Target, a cyclic nucleotide-binding domain-containing protein from Rhodobacterales: MKSKKDINIWDPNEIVYKAGDKSVSAYLVLDGSAEIISADGVKLNSFGPNELFGEASLVLKSDRTVSVVAGPTGLSAKVISSANLRKRLQKDVFLSALVRKLETRLITANQKIDALSQKTKKSK

Starting design, a 67-residue minibinder: SSESIRELRRMLRELEEMYAFIAELYEETAASGGGEDDELTLTILMMMMRELRKVMRRLEKMIEILS

The site combined a helical stretch of the target, from N84 to T120, with strand residues including L52, K78 and I80 and a loop bearing E55 and L58. Binder helix 2 spanned both regions, while helix 1 lay against the helical stretch. All structures and outcomes were computed, so statements about binding describe predicted interface quality without experimental support.

Benchmarked against the starting design, the R50Q mutant ranked higher for predicted binding and became the current lead. On helix 2, glutamine preserved arginine's packing against target L52 and its hydrogen bond to that residue's backbone, but gave up the salt bridge to target E55. The bridge thus appeared dispensable, although the contacts did not explain the gain.

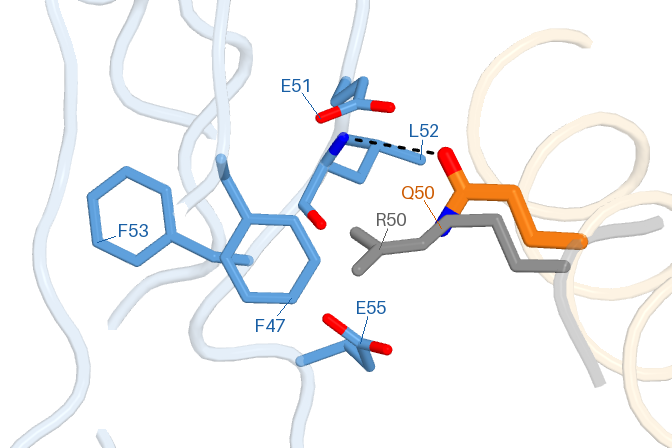
R50Q is shown near target L52 and E55, with the old side chain gray, the new one orange and target residues blue. Throughout, dashed lines are the polar contacts of just the one model drawn; the discussion ignores those that don't recur across predictions.

With E14R/E39Q/L40I/R58E in place, the binder was predicted to fall far short of the current lead. Q39 lost the salt bridge to target K78, and I40 traded target N84 for I80. E58 lost arginine's hydrogen bond to target N110 and salt bridge to D114, while position 14 remained peripheral. Breaking ion pairs at both ends of helix 2 was a plausible cause, but no edit was isolated.

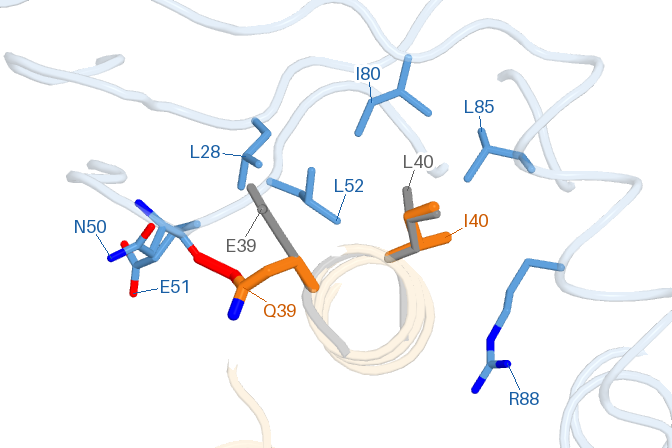
L40I and E39Q are shown near target L28, I80, L85 and R88, with the old binder overlaid on the new pose.

M18D/M47I/M48L/E64A left the modelled stability of the complex about the same. D18 formed a salt bridge with target R105, I47 kept methionine's partners, and L48 retained target V99 and L102 but not L98. Position 64 made no lasting contact. Branched hydrophobic residues seemed acceptable in the middle of helix 2, but the mutant was not kept.

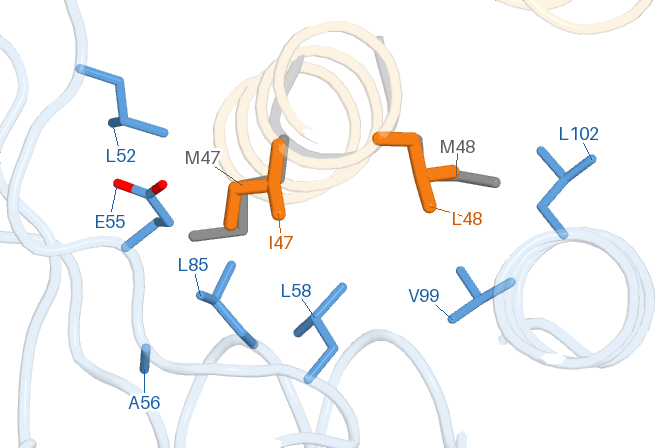
M47I and M48L are shown with target L52, L58, V99 and L102.

The computed interaction between the target and the S4A/L15E/L40M/R58Y mutant suffered greatly relative to the current lead. A4 only grazed target L116, and E15 exchanged packing on target L106 for a salt bridge to R105. M40 added target I80, whereas Y58 kept target I113 but lost the polar links to N110 and D114. Binder M18 also left target K101 and L102. A charge at a hydrophobic position and the loss of arginine may both have contributed.

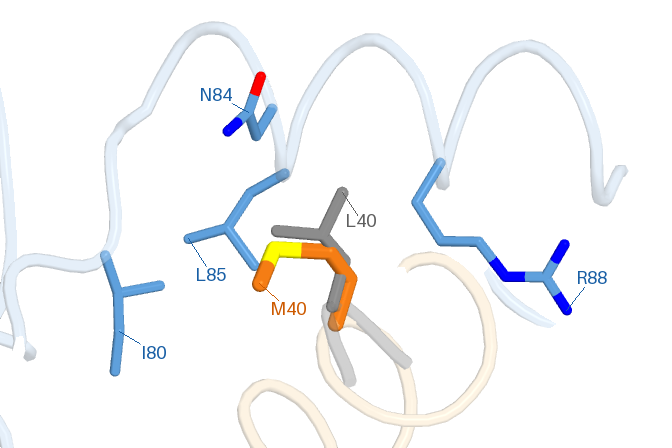
L40M is shown among target I80, N84, L85 and R88.

The binder bearing M11Y was expected to engage the target about as tightly as the current lead. On helix 1, tyrosine maintained contact with target A109 and K112 and also reached T108. There appeared to be room for a ring but no reward for it, and M11 was retained.

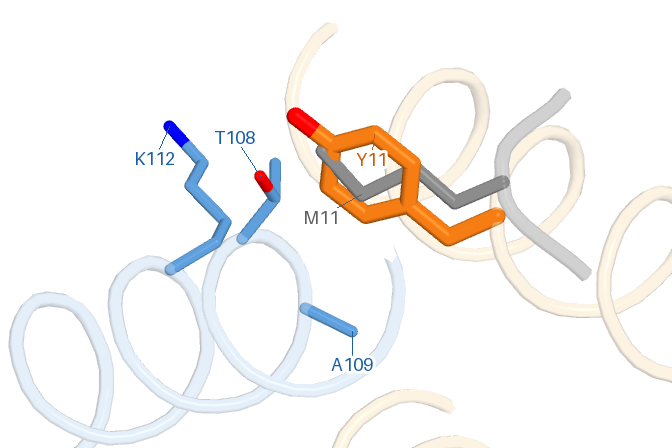
M11Y is shown beside target T108, A109 and K112.

Carrying S4L, the binder was essentially unchanged from the current lead in predicted binding. Near the start of helix 1, leucine lay against target L116 as serine had, while contacts elsewhere shifted, with binder E7 no longer packing against target K112. Extra hydrophobic surface here brought no evident advantage and was not adopted.

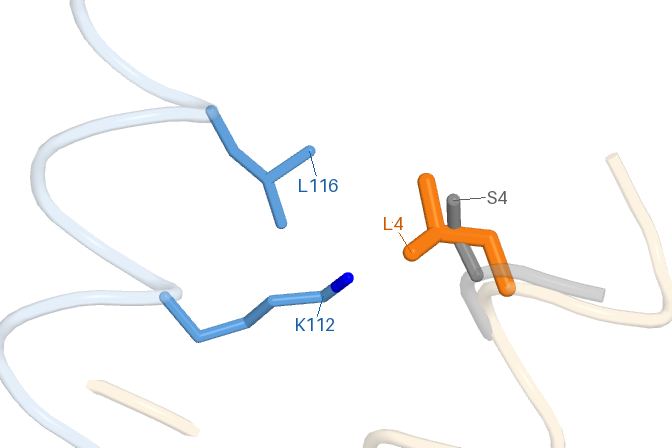
S4L is shown with target K112 and L116.

Set against the current lead, the E51R mutant ranked about equally for predicted binding. Glutamate in the middle of helix 2 had sat near the like-charged target E55, whereas arginine rested against target L106. Removing the apparent repulsion by reversing the charge was not sufficient, and the edit was dropped.

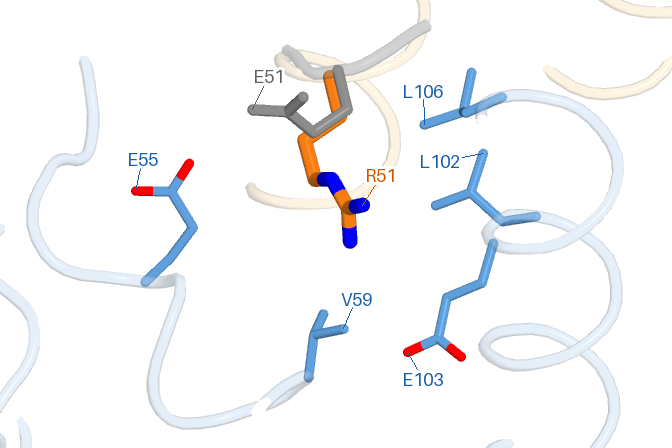
E51R is shown near target E55, E103 and L106.

With V55M in place, the modelled binder roughly matched the current lead. The longer helix 2 side chain added target A109 to L106 and N110. However, binder L15 and L59 lost packing, and binder R58 lost its salt bridge to target D114. Gains and losses may have cancelled, and V55 stayed.

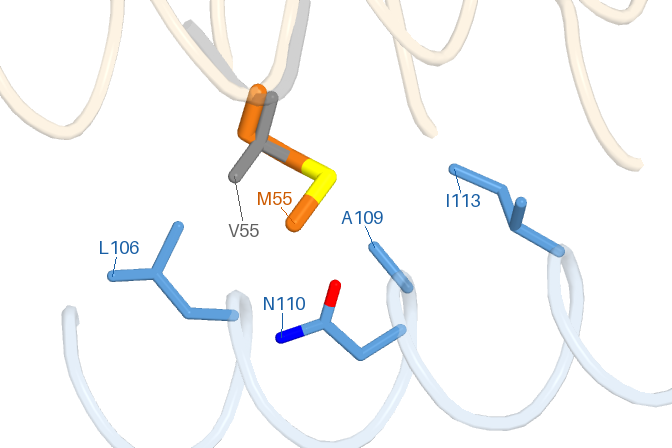
V55M is shown beside target L106, A109 and N110.

M18D alone left the computed stability of the complex about level with that of the current lead, and was not kept. On helix 1, aspartate gave up target K101, retained L102 and again paired with R105. Binder I22 gained packing on target L98 and L102, which, with the ion pair, may have compensated for the smaller side chain.

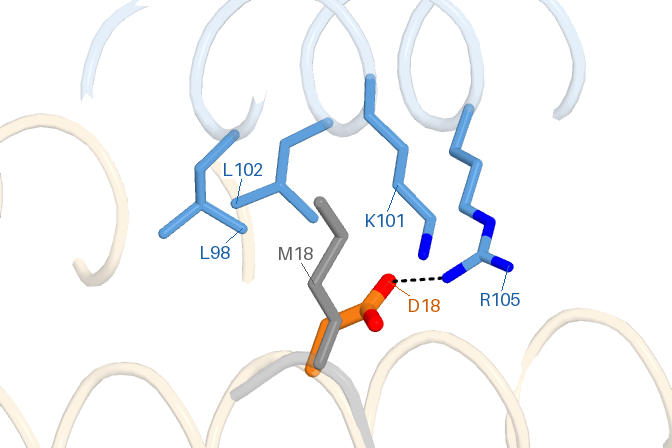
M18D is shown with target K101, L102 and R105.

The predicted interaction between the target and the L40F mutant suffered in comparison with the current lead. Early in helix 2, the ring reached target L89 and L95 but left N84. Nearby, binder E36 and T41 lost hydrogen bonds to target N84 and R88, respectively, and binder D37 lost packing on R88. The added bulk probably disturbed its polar neighbours.

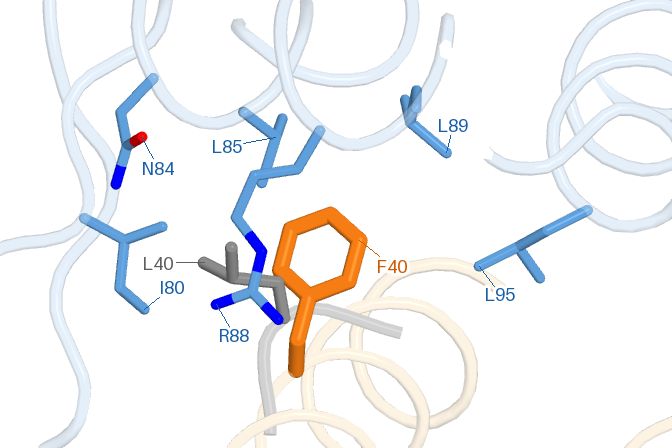
L40F is shown among target N84, L85, R88, L89 and L95.

The binder bearing L15F was predicted to hold the target about as tightly as the current lead. Phenylalanine extended this helix 1 contact from target L106 to R105 and A109, while binder L59 lost its own contact with A109. Packing seemed to be redistributed more than improved, and L15 was retained.

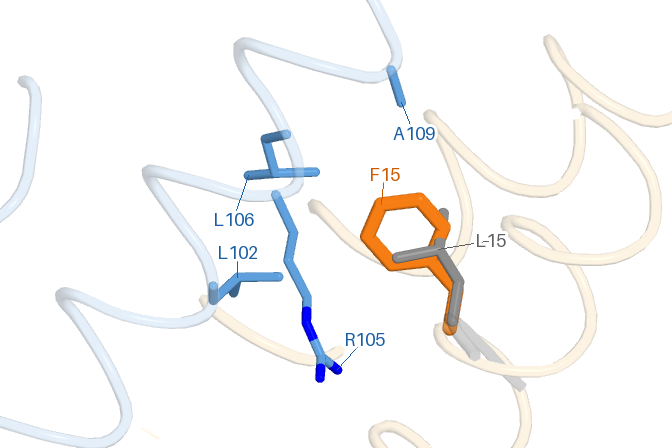
L15F is shown beside target R105, L106 and A109.

Carrying M18F, the binder was little changed in computed binding and did not replace the current lead. The ring met target K101 and L102, as methionine had. Since aspartate had fared similarly, position 18 appeared tolerant of very different chemistry.

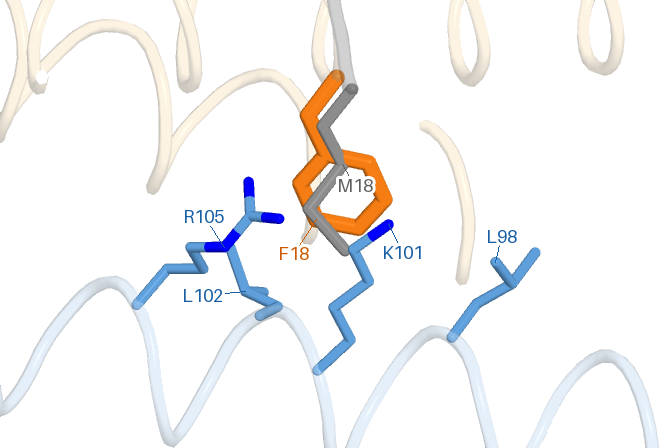
M18F is shown near target K101 and L102.

Benchmarked against the current lead, the S4D/M48L/E51M/V55T mutant ranked higher for predicted binding, and all four edits were carried forward. D4 added a salt bridge to target K112 while staying against L116, and L48 kept target V99 and L102. M51 replaced the carboxylate near target E55 with a flexible, neutral chain lying against target E103 and L106. T55, similar in size to valine, retained target L106 and hydrogen-bonded to N110. These contacts suited a surface mixing leucines with polar groups, but no single edit could be credited.

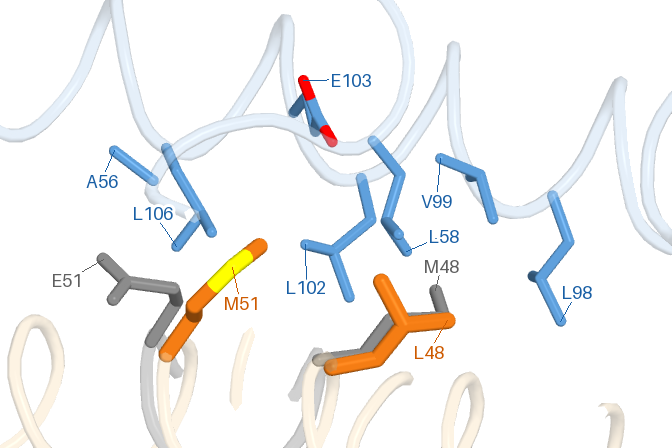
M48L and E51M are shown with target V99, L102, E103 and L106.

With E7I/E36S/Q50Y/R58G in place, the binder was predicted to underperform the new lead. I7 lost the salt bridge to target K112, and S36 had no stable partner. Y50 preserved both interactions with target L52, but G58 forfeited the bonds to target N110 and D114 and most contact with I113. Every mutant that replaced R58 had fared worse, suggesting an anchoring role, although other edits were always present.

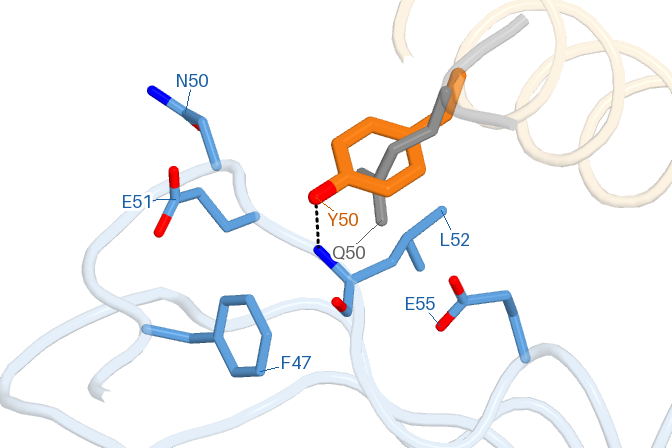
Q50Y is shown near target F47, L52 and E55.

E39I destabilized the modelled complex relative to the current lead. Isoleucine lay against target K78 and I80 but could not reproduce glutamate's salt bridge to K78. Further along helix 2, Q50 lost its hydrogen bond to the backbone of target L52. Hydrophobic contact appeared to be a poor substitute for charge pairing at this lysine.

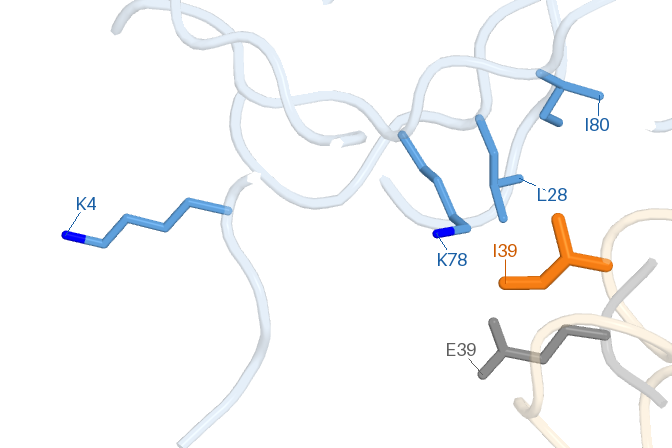
E39I is shown beside target K78 and I80.

The computed interaction between the target and the E14R/E36M/I44L/M62K mutant was weaker than that of the current lead. I44 had nestled among target L58, L85, R88, L89 and L95, whereas L44 reached only L89 and V99, and binder T43 also lost packing. K62 kept target L116 and hydrogen-bonded to S117, while R14 and M36 made little or no contact. A poorer fit at position 44 was the likeliest explanation, though it was not tested alone.

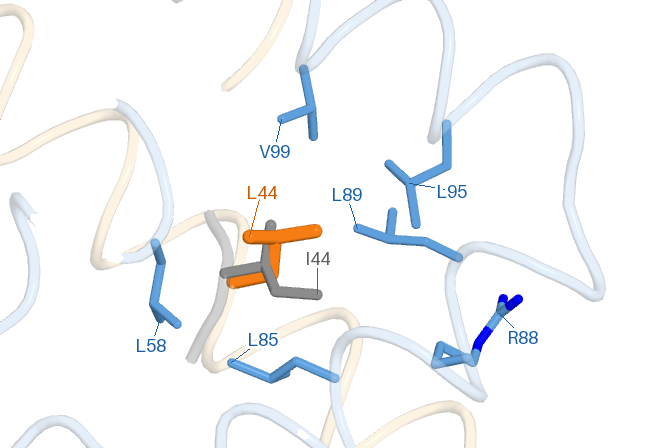
I44L is shown among target L58, L85, L89, L95 and V99.

The binder bearing T43V was expected to engage the target less tightly than the current lead. Valine kept the same partners, target L52, I80 and L85, so its own contacts did not explain the decline. Binder I44, Q50 and M51 each lost some packing, suggesting that exchanging a hydroxyl for a methyl altered the seating of helix 2.

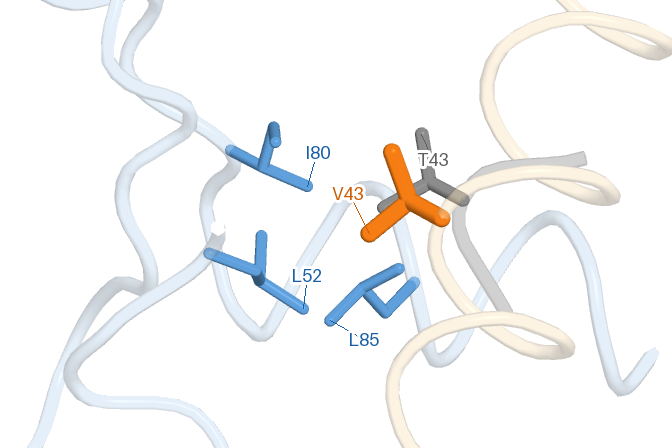
T43V is shown with target L52, I80 and L85.

The best design overall was S4D/M48L/R50Q/E51M/V55T, which had a confidently predicted interface and ranked above the starting design.

Final sequence: SSEDIRELRRMLRELEEMYAFIAELYEETAASGGGEDDELTLTILMMLMQMLRKTMRRLEKMIEILS

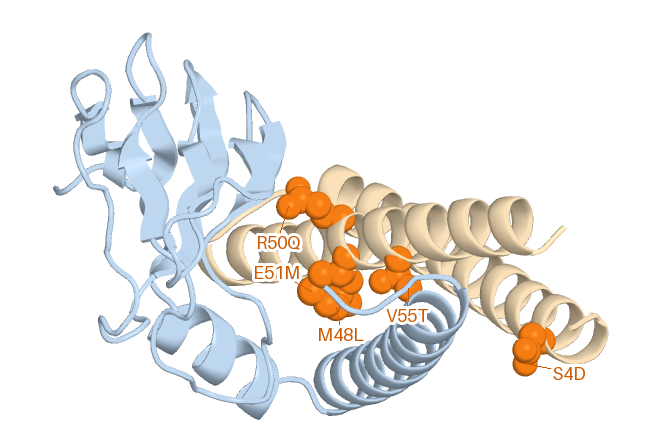
The final complex is shown with the target pale blue, the binder pale orange and side chains that differ from the start as orange spheres.

The predictions favored a hydrophobic binder face flanked by polar anchors, carried mainly by helix 2. Binder L40, T43 and I44 fitted the surface around target L85, with nonpolar residues at 47 and 48 continuing the patch. The preferred anchors were an acid at 39 for target K78, glutamine rather than arginine at 50 for the target L52 backbone, and probably arginine at 58 for target N110 and D114. Aspartate at 4, leucine at 48, methionine at 51 and threonine at 55 were favored as a set, while helix 1 accepted aromatic rings at 11, 15 and 18 without gain. The predictions argued against phenylalanine at 40, valine at 43 and loss of the acid at 39 and, on the weaker evidence of combined edits, against leucine at 44, glutamate at 15 and replacement of R58.